Engineer: The target is a transcription factor zinc-finger domain-containing protein from Myxococcia. Its site spans helix, strand and loop residues, mixing acidic side chains with hydrophobic patches. The binder is an antibody Fv.

Target sequence: MDCPRCSVELNEIAHEDSAVQRCAECGGIWVGDAADLNKVLLHANLPALSALGGYVNADEISGMCPACNVDLVVVEGGEKRSLAYDTCESCGGIWVDGTEDEPAAELDWKGATSQVVAFFKAFAKKK

Starting binder: VH: QVQLVQSGAEVKKPGASVKVSCKASGYRFTSYSINWVRQAPGQGLEWMGEIFPFDGLTYYDEKFQGRVTMTRDTSISTAYMELSRLRSDDTAVYYCARGWYPGMFIPDYWGQGTTVTVSS VL: DIQMTQSPSFLSASVGDRVTITCRASQSISKLLAWYQQKPEKAPKRLIYKASKLDSGVPSRFSGSGSGTEFTLTISSLQPEDFATYYCQQAYERYWTFGQGTKLEIK

A model of the two together, with the target as the first chain:
Amino acid sequence: MDCPRCSVELNEIAHEDSAVQRCAECGGIWVGDAADLNKVLLHANLPALSALGGYVNADEISGMCPACNVDLVVVEGGEKRSLAYDTCESCGGIWVDGTEDEPAAELDWKGATSQVVAFFKAFAKKK
Amino acid sequence: QVQLVQSGAEVKKPGASVKVSCKASGYRFTSYSINWVRQAPGQGLEWMGEIFPFDGLTYYDEKFQGRVTMTRDTSISTAYMELSRLRSDDTAVYYCARGWYPGMFIPDYWGQGTTVTVSS
Amino acid sequence: DIQMTQSPSFLSASVGDRVTITCRASQSISKLLAWYQQKPEKAPKRLIYKASKLDSGVPSRFSGSGSGTEFTLTISSLQPEDFATYYCQQAYERYWTFGQGTKLEIK
């Protein structure tokens, strides 16, 4: 699986029966299944994707699905629609871009899922 | 590989209820939504509502609010649609269709349809 | 709700003809529009999504265009298997809506 931003191979971070994929160059995270992301969100007391909403931006192309090699779909949210994640409508996987704080740092499961949770906490804000 | 298989045809009297099942296979059931769409004889497609199997969250079209209940059993990858207080104009083919997270409905796979006939 | 209006509701054409079906939305839906083909006693089949992207296995004689409120489905040379009813559907916001359909029959 290749990073949709950097084209380098993603690194798997596994925990029990779940895994995420991380780019060591940009710090972005791929969650290959929406159900696994929903588990991470619910453990952090956030709504599942079904309740988060978001606005699909059909005019934007932001990379290729690491698993399916099709264009990712951009979903905007947060205050003033300033935040975006990408998703694959073929496999349901989700890409969250890395942050400036940890762009090249190696992460374990706790660090990677904390990064995802922080993004979706901001994404869930409507005002 | 993805398949949605619905329960068989039903004949009901006005005032009864009907419960249609939709069994999913070939994908992770909790990763997508299931939508219900009906089509009366000679008519177009009408979206009734959707359920998210992961958490059971539902959205119903206003026309069916109060008469429709959508449920699921994740242990057997099956969604259900129950319509109560049936009228003759509820005679239709009822389809389940797989929707996509994050709740955008562009169904890529449909069930074969279930004919429900409501007659006195 | 976003209303979707198709035209024509009925179309008679011959094998080899070029056919255009129009769909109009009551408000802008960007490019979030899909086209479906339905044959008698069959479930609808998705042909086109995001207004212009062909689904896998759909013949190249099918094409879609449009953005905002006006969309078209074009069949460049009708084949016998293309006689069916066609629906547009907006995927912009819940509560999802379909056009009323266009029945395409052999002349």

Analyst: All structures and effects here come from a prediction model and may not reflect real binding. H: and L: mark the binder's heavy and light chains, target residues have no prefix, and numbering is sequential along each chain. Each candidate is built on and compared with the reference, the best design so far.

Engineer: Are H:T30H and H:S31G together predicted to impair binding?

Analyst: Yes, severely. In CDR-H1, H:S31 hydrogen-bonds to D33, while H:T30 only grazes A35. The candidate cannot be placed reliably, so its contacts are unknown. Glycine's lack of a hydroxyl may matter, but so may the bulkier histidine.

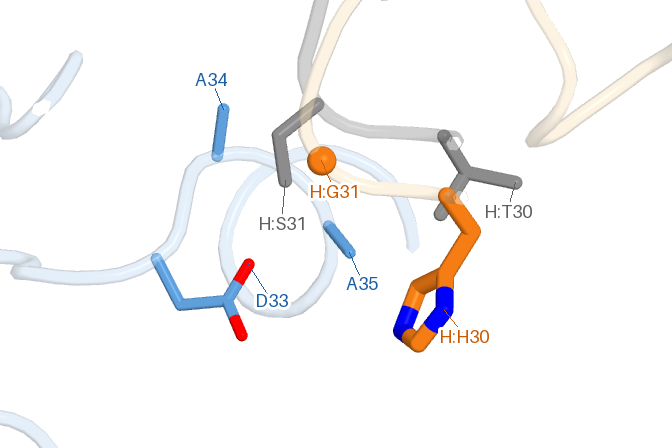
H:S31G and H:T30H near D33, A34 and A35, with old side chains gray, new ones orange and target residues blue. The close-ups each come from a single predicted structure, whose polar contacts are dashed; the text follows the consensus of the predictions, so the two can differ.

Engineer: Would a candidate with H:R28D and L:S30R bind less or more avidly than the reference?

Analyst: Far less avidly, by prediction. H:R28 forms salt bridges with D33 and D36, and L:S30, in CDR-L1, skims A58 and D59. No dependable arrangement emerges, but an aspartate facing those heavy-chain partners would plausibly turn attraction into repulsion.

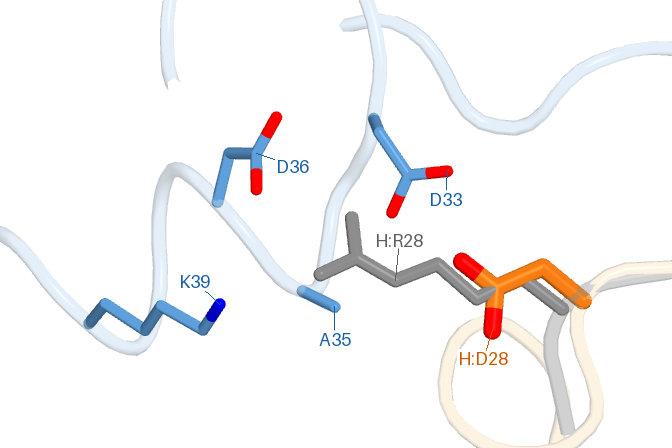
H:R28D, laid onto the reference pose, beside D33, A35, D36 and K39.

Engineer: What would you expect H:R28K, H:F52M, H:Y59N and L:Y49V to do to binding strength?

Analyst: Probably weaken it greatly. In CDR-H2, H:F52 rests against S50 and H:Y59 hydrogen-bonds to its backbone, while the framework's L:Y49 lies against E89. The new contacts are uncertain. Lysine keeps the charge of H:R28, so lost aromatic rings or altered geometry are likelier causes.

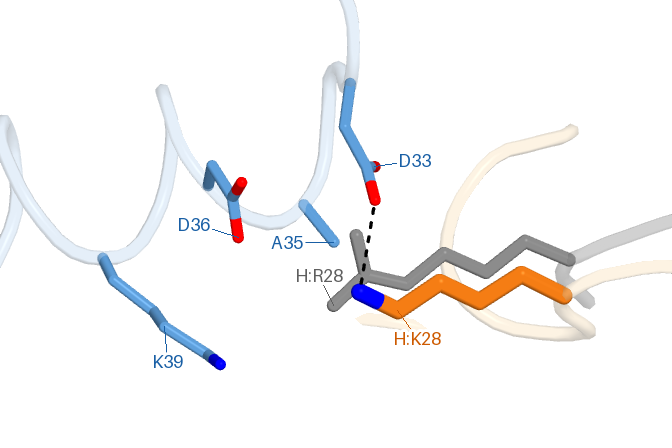
H:R28K with D33, A35, D36 and K39.

Engineer: Judge the candidate with H:R28V, H:Y101G, L:K31M and L:L32I: does predicted binding drop?

Analyst: Yes, it drops steeply. Valine cannot make the salt bridges of H:R28, and glycine removes the CDR-H3 ring that sits against A34, L49 and S50. L:L32 contacts V56 and A58, whereas L:K31 is peripheral. Without a trustworthy structure, I can only suspect the heavy-chain losses.

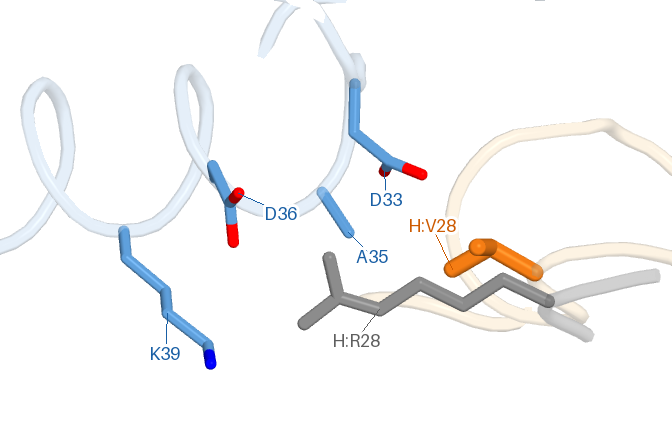
H:R28V, overlaid on the reference pose, near D33, A35, D36 and K39.

Engineer: Classify the expected binding with H:Y32L, H:F54V, H:W100R and H:I106L as increased, decreased or unchanged.

Analyst: Greatly decreased, in the prediction. H:F54 nestles among helix residues A35, N38, K39 and L42, and reaches A48. H:Y32 hydrogen-bonds to the backbone of S90 and C91, H:W100 covers V73, T87 and E89, and H:I106 just brushes E89. The candidate's position is unresolved, and with several rings removed together, no single substitution takes the blame.

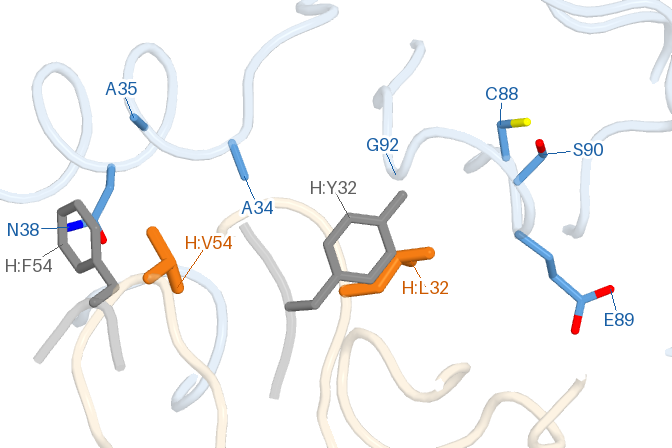
H:F54V and H:Y32L with A34, A35, N38, C88, E89, S90 and G92.

Engineer: What do H:F54L and H:P102M do to the strength of the modelled complex?

Analyst: They weaken it greatly. Leucine stays hydrophobic but lacks the broad face that H:F54 offers the helix. Methionine replaces a proline that lightly touches V75, Y85 and T87, and could alter the shape of CDR-H3. Either might matter, as no reliable placement shows what follows.

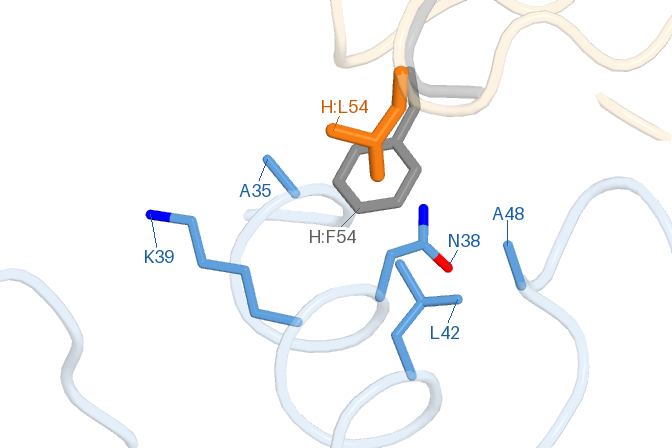
H:F54L among A35, N38, K39, L42 and A48.

Engineer: Do H:R28Q, H:F52P, H:Y101F and L:S30M impair binding?

Analyst: Yes, predicted binding is badly impaired. Glutamine removes the charge facing D33 and D36, proline replaces the ring against S50, and H:Y101 loses its hydroxyl. L:S30 has little contact to lose. The resulting complex is too uncertain to tell these effects apart.

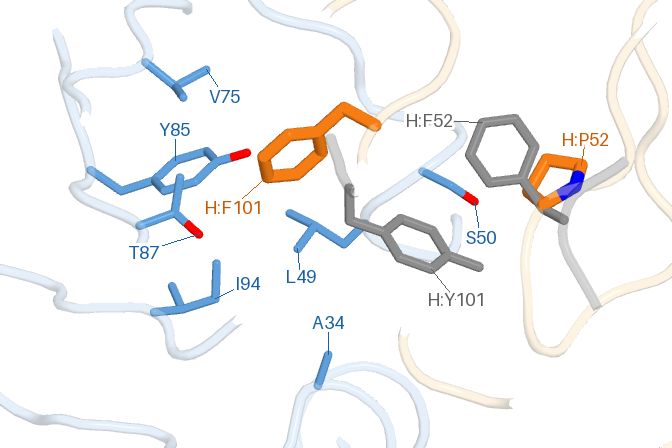
H:Y101F and H:F52P near A34, L49, S50, V75, Y85, T87 and I94.

Engineer: Does the L:K50R candidate bind less or more avidly than the reference?

Analyst: More avidly, the model predicts. This CDR-L2 lysine forms a salt bridge with E89. Arginine keeps it and also lies against V73, suggesting that its longer, flat-ended side chain adds packing without sacrificing charge. This candidate becomes the reference.

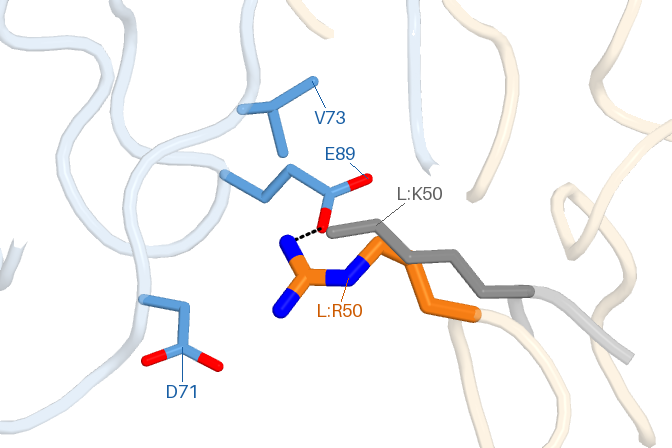
L:K50R beside D71, V73 and E89.

Engineer: What would you expect from H:F54H with L:L32F, if anything?

Analyst: I would expect much weaker binding. Histidine puts a smaller, more polar ring where H:F54 meets the helix, and phenylalanine adds bulk where L:L32 meets V56 and A58. Poorer packing or crowding is plausible, though the model settles on no convincing orientation.

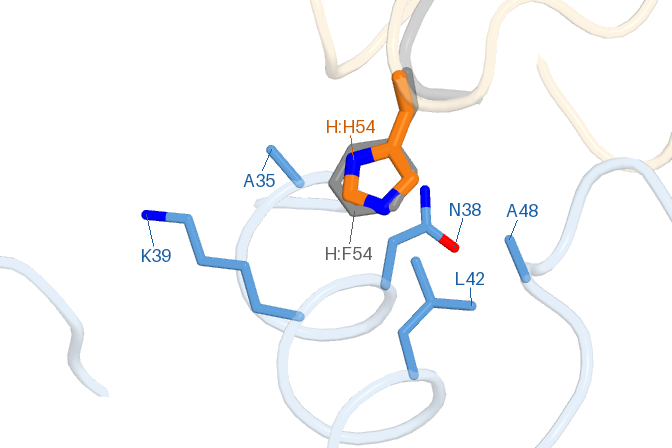
H:F54H with A35, N38, K39, L42 and A48.

Engineer: Judge H:Y32F, H:W100R, H:P102V and L:R50K together: does binding drop?

Analyst: No, predicted binding climbs. In the current reference H:P102 touches V75, whereas valine fits against L49, Y85, T87 and I94. H:F32 leans on C91 instead of hydrogen-bonding to its backbone. H:R100 bonds to the backbone of E89 and S90, replacing tryptophan's bond to the C88 backbone and its packing against E89.

L:K50 contacts A58, giving up V73 and the E89 salt bridge. Elsewhere, H:F54 loses A48 and H:M104 loses V56. Valine's hydrophobic fit may outweigh these losses, although its effect is not isolated. All four substitutions carry forward.

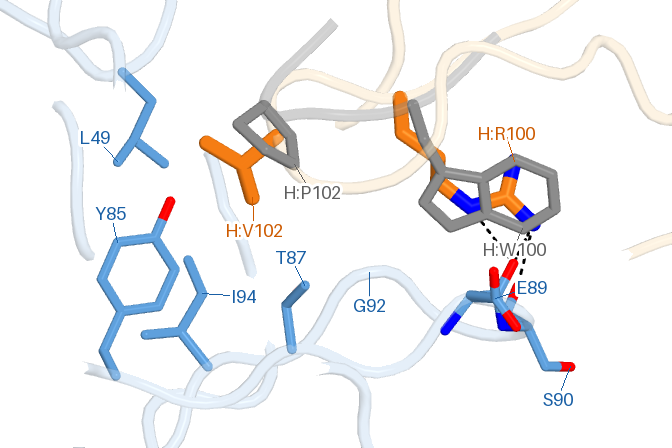
H:W100R and H:P102V with L49, Y85, T87, E89, S90, G92 and I94.

Engineer: With H:T30L, is binding increased, decreased or unchanged?

Analyst: About unchanged, as computed. Threonine and leucine both make only glancing contact with A35, so the extra hydrophobic surface apparently finds little to cover. The reference keeps H:T30.

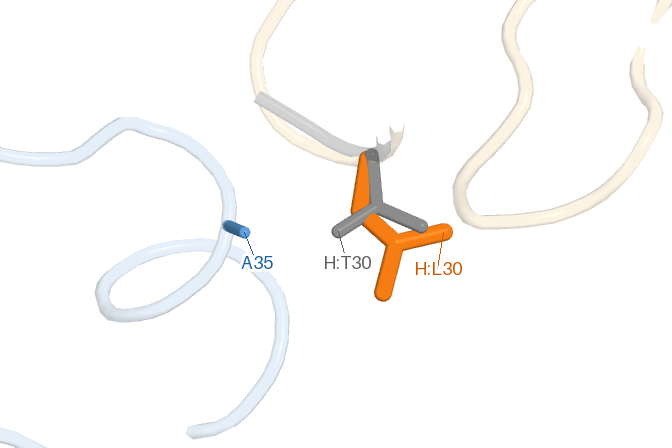
H:T30L next to A35.

Engineer: What do H:F54N, H:R100Y, H:V102F and L:K31Y do to the strength of the complex?

Analyst: They are predicted to weaken it sharply. Asparagine removes the ring against the helix, tyrosine replaces the arginine that bonds to the target backbone, and phenylalanine may overfill valine's patch. L:K31 sits at the fringe, by A58 and D59. With no credible placement, these explanations remain guesses.

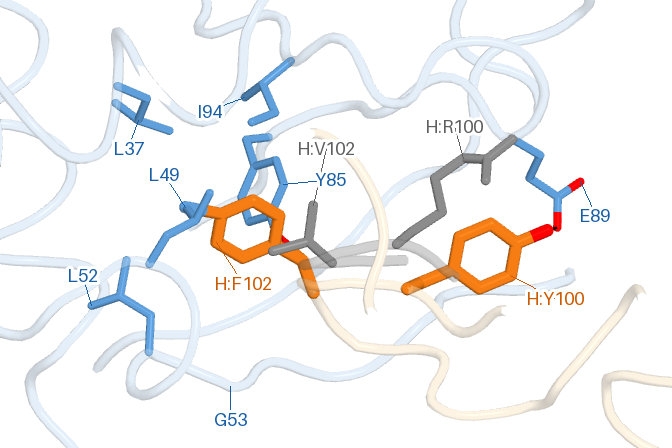
H:V102F and H:R100Y near L37, L49, L52, G53, Y85, E89 and I94.

Engineer: Does H:R100V with L:K50R impair binding?

Analyst: No, it improves predicted binding. H:V100 gives up arginine's backbone hydrogen bonds and sits against G92. L:R50 keeps the A58 contact, adds V73 and forms salt bridges with D71 and E89. Elsewhere, L:S30 gains a hydrogen bond to D59, and H:V102 loses I94. The earlier result for L:K50R alone suggests that arginine contributes, while valine's share is unknown. Both enter the reference.

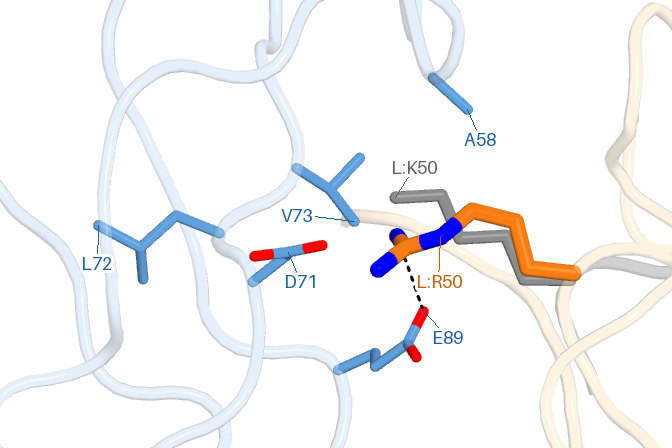
L:K50R with A58, D71, L72, V73 and E89.

Engineer: Would H:V100W with L:R50K bind less or more avidly than that reference?

Analyst: Far less avidly, according to the model. Tryptophan spreads beyond G92 onto E89, S90 and C91. Lysine keeps the E89 salt bridge but loses D71, A58 and V73, and H:V102 parts from T87. Tryptophan's wider contact apparently fails to compensate, and its bulk may shift the loop.

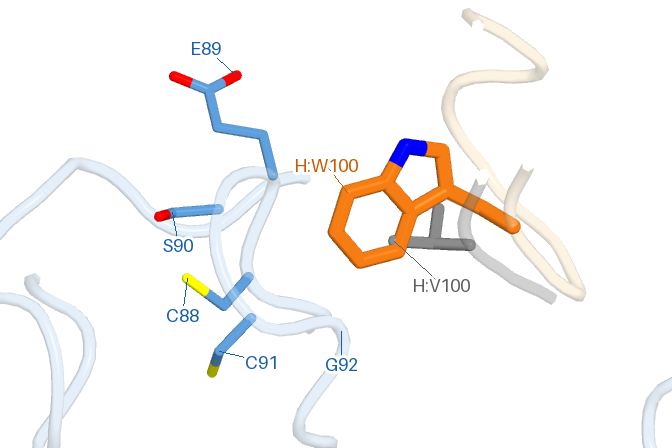
H:V100W beside C88, E89, S90, C91 and G92.

Engineer: What would you expect H:V100H and L:R50N to do to binding strength?

Analyst: Probably weaken it. In place of valine's G92 contact, histidine touches T87 and E89 and hydrogen-bonds to T87 and the C88 backbone. Asparagine hydrogen-bonds to E89 but cannot form salt bridges, and H:M104 loses its contact with E89. The missing charge may cost more than the new bonds supply, and the reference stays.

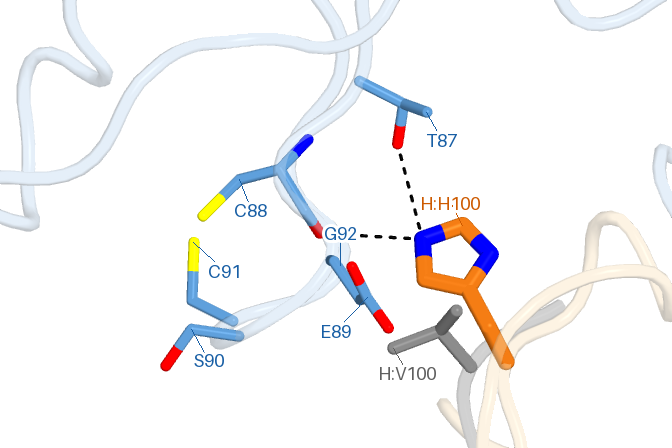
H:V100H with T87, C88, E89, S90, C91 and G92.

Engineer: Which design ranks best overall?

Analyst: The one that differs from the start by H:Y32F, H:W100V, H:P102V and L:K50R. It is predicted to bind far better than the start, with a confidently modelled interface.

Its sequence: VH: QVQLVQSGAEVKKPGASVKVSCKASGYRFTSFSINWVRQAPGQGLEWMGEIFPFDGLTYYDEKFQGRVTMTRDTSISTAYMELSRLRSDDTAVYYCARGVYVGMFIPDYWGQGTTVTVSS VL: DIQMTQSPSFLSASVGDRVTITCRASQSISKLLAWYQQKPEKAPKRLIYRASKLDSGVPSRFSGSGSGTEFTLTISSLQPEDFATYYCQQAYERYWTFGQGTKLEIK

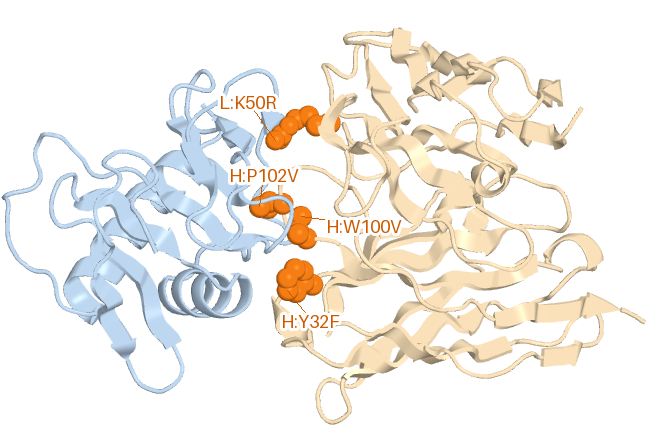
The whole final complex, with the target pale blue, the binder pale orange and side chains that differ from the start as orange spheres.

Engineer: What does this target want from a binder?

Analyst: The predictions favor positive charge at its acidic patches. The clearest case is L:R50, which reaches D71 and E89 while covering V73. H:R28 pairs with D33 and D36 despite nearby K39, and H:S31 adds a hydrogen bond to D33.

They also favor aromatic rings at H:F54, against the helix, and H:Y101, against A34, L49 and S50, with H:F52, H:D55 and H:Y59 packing or hydrogen-bonding around S50. Compact hydrophobic side chains appear to suit H:V102, against L49, Y85 and T87, and H:V100, against G92, while H:F32 covers C91. Most of these preferences rest on grouped substitutions, so they are tentative.

The predictions argue against replacing H:R28 or H:F54, neutralizing L:R50, or adding bulk to CDR-H3 merely to touch more of the target.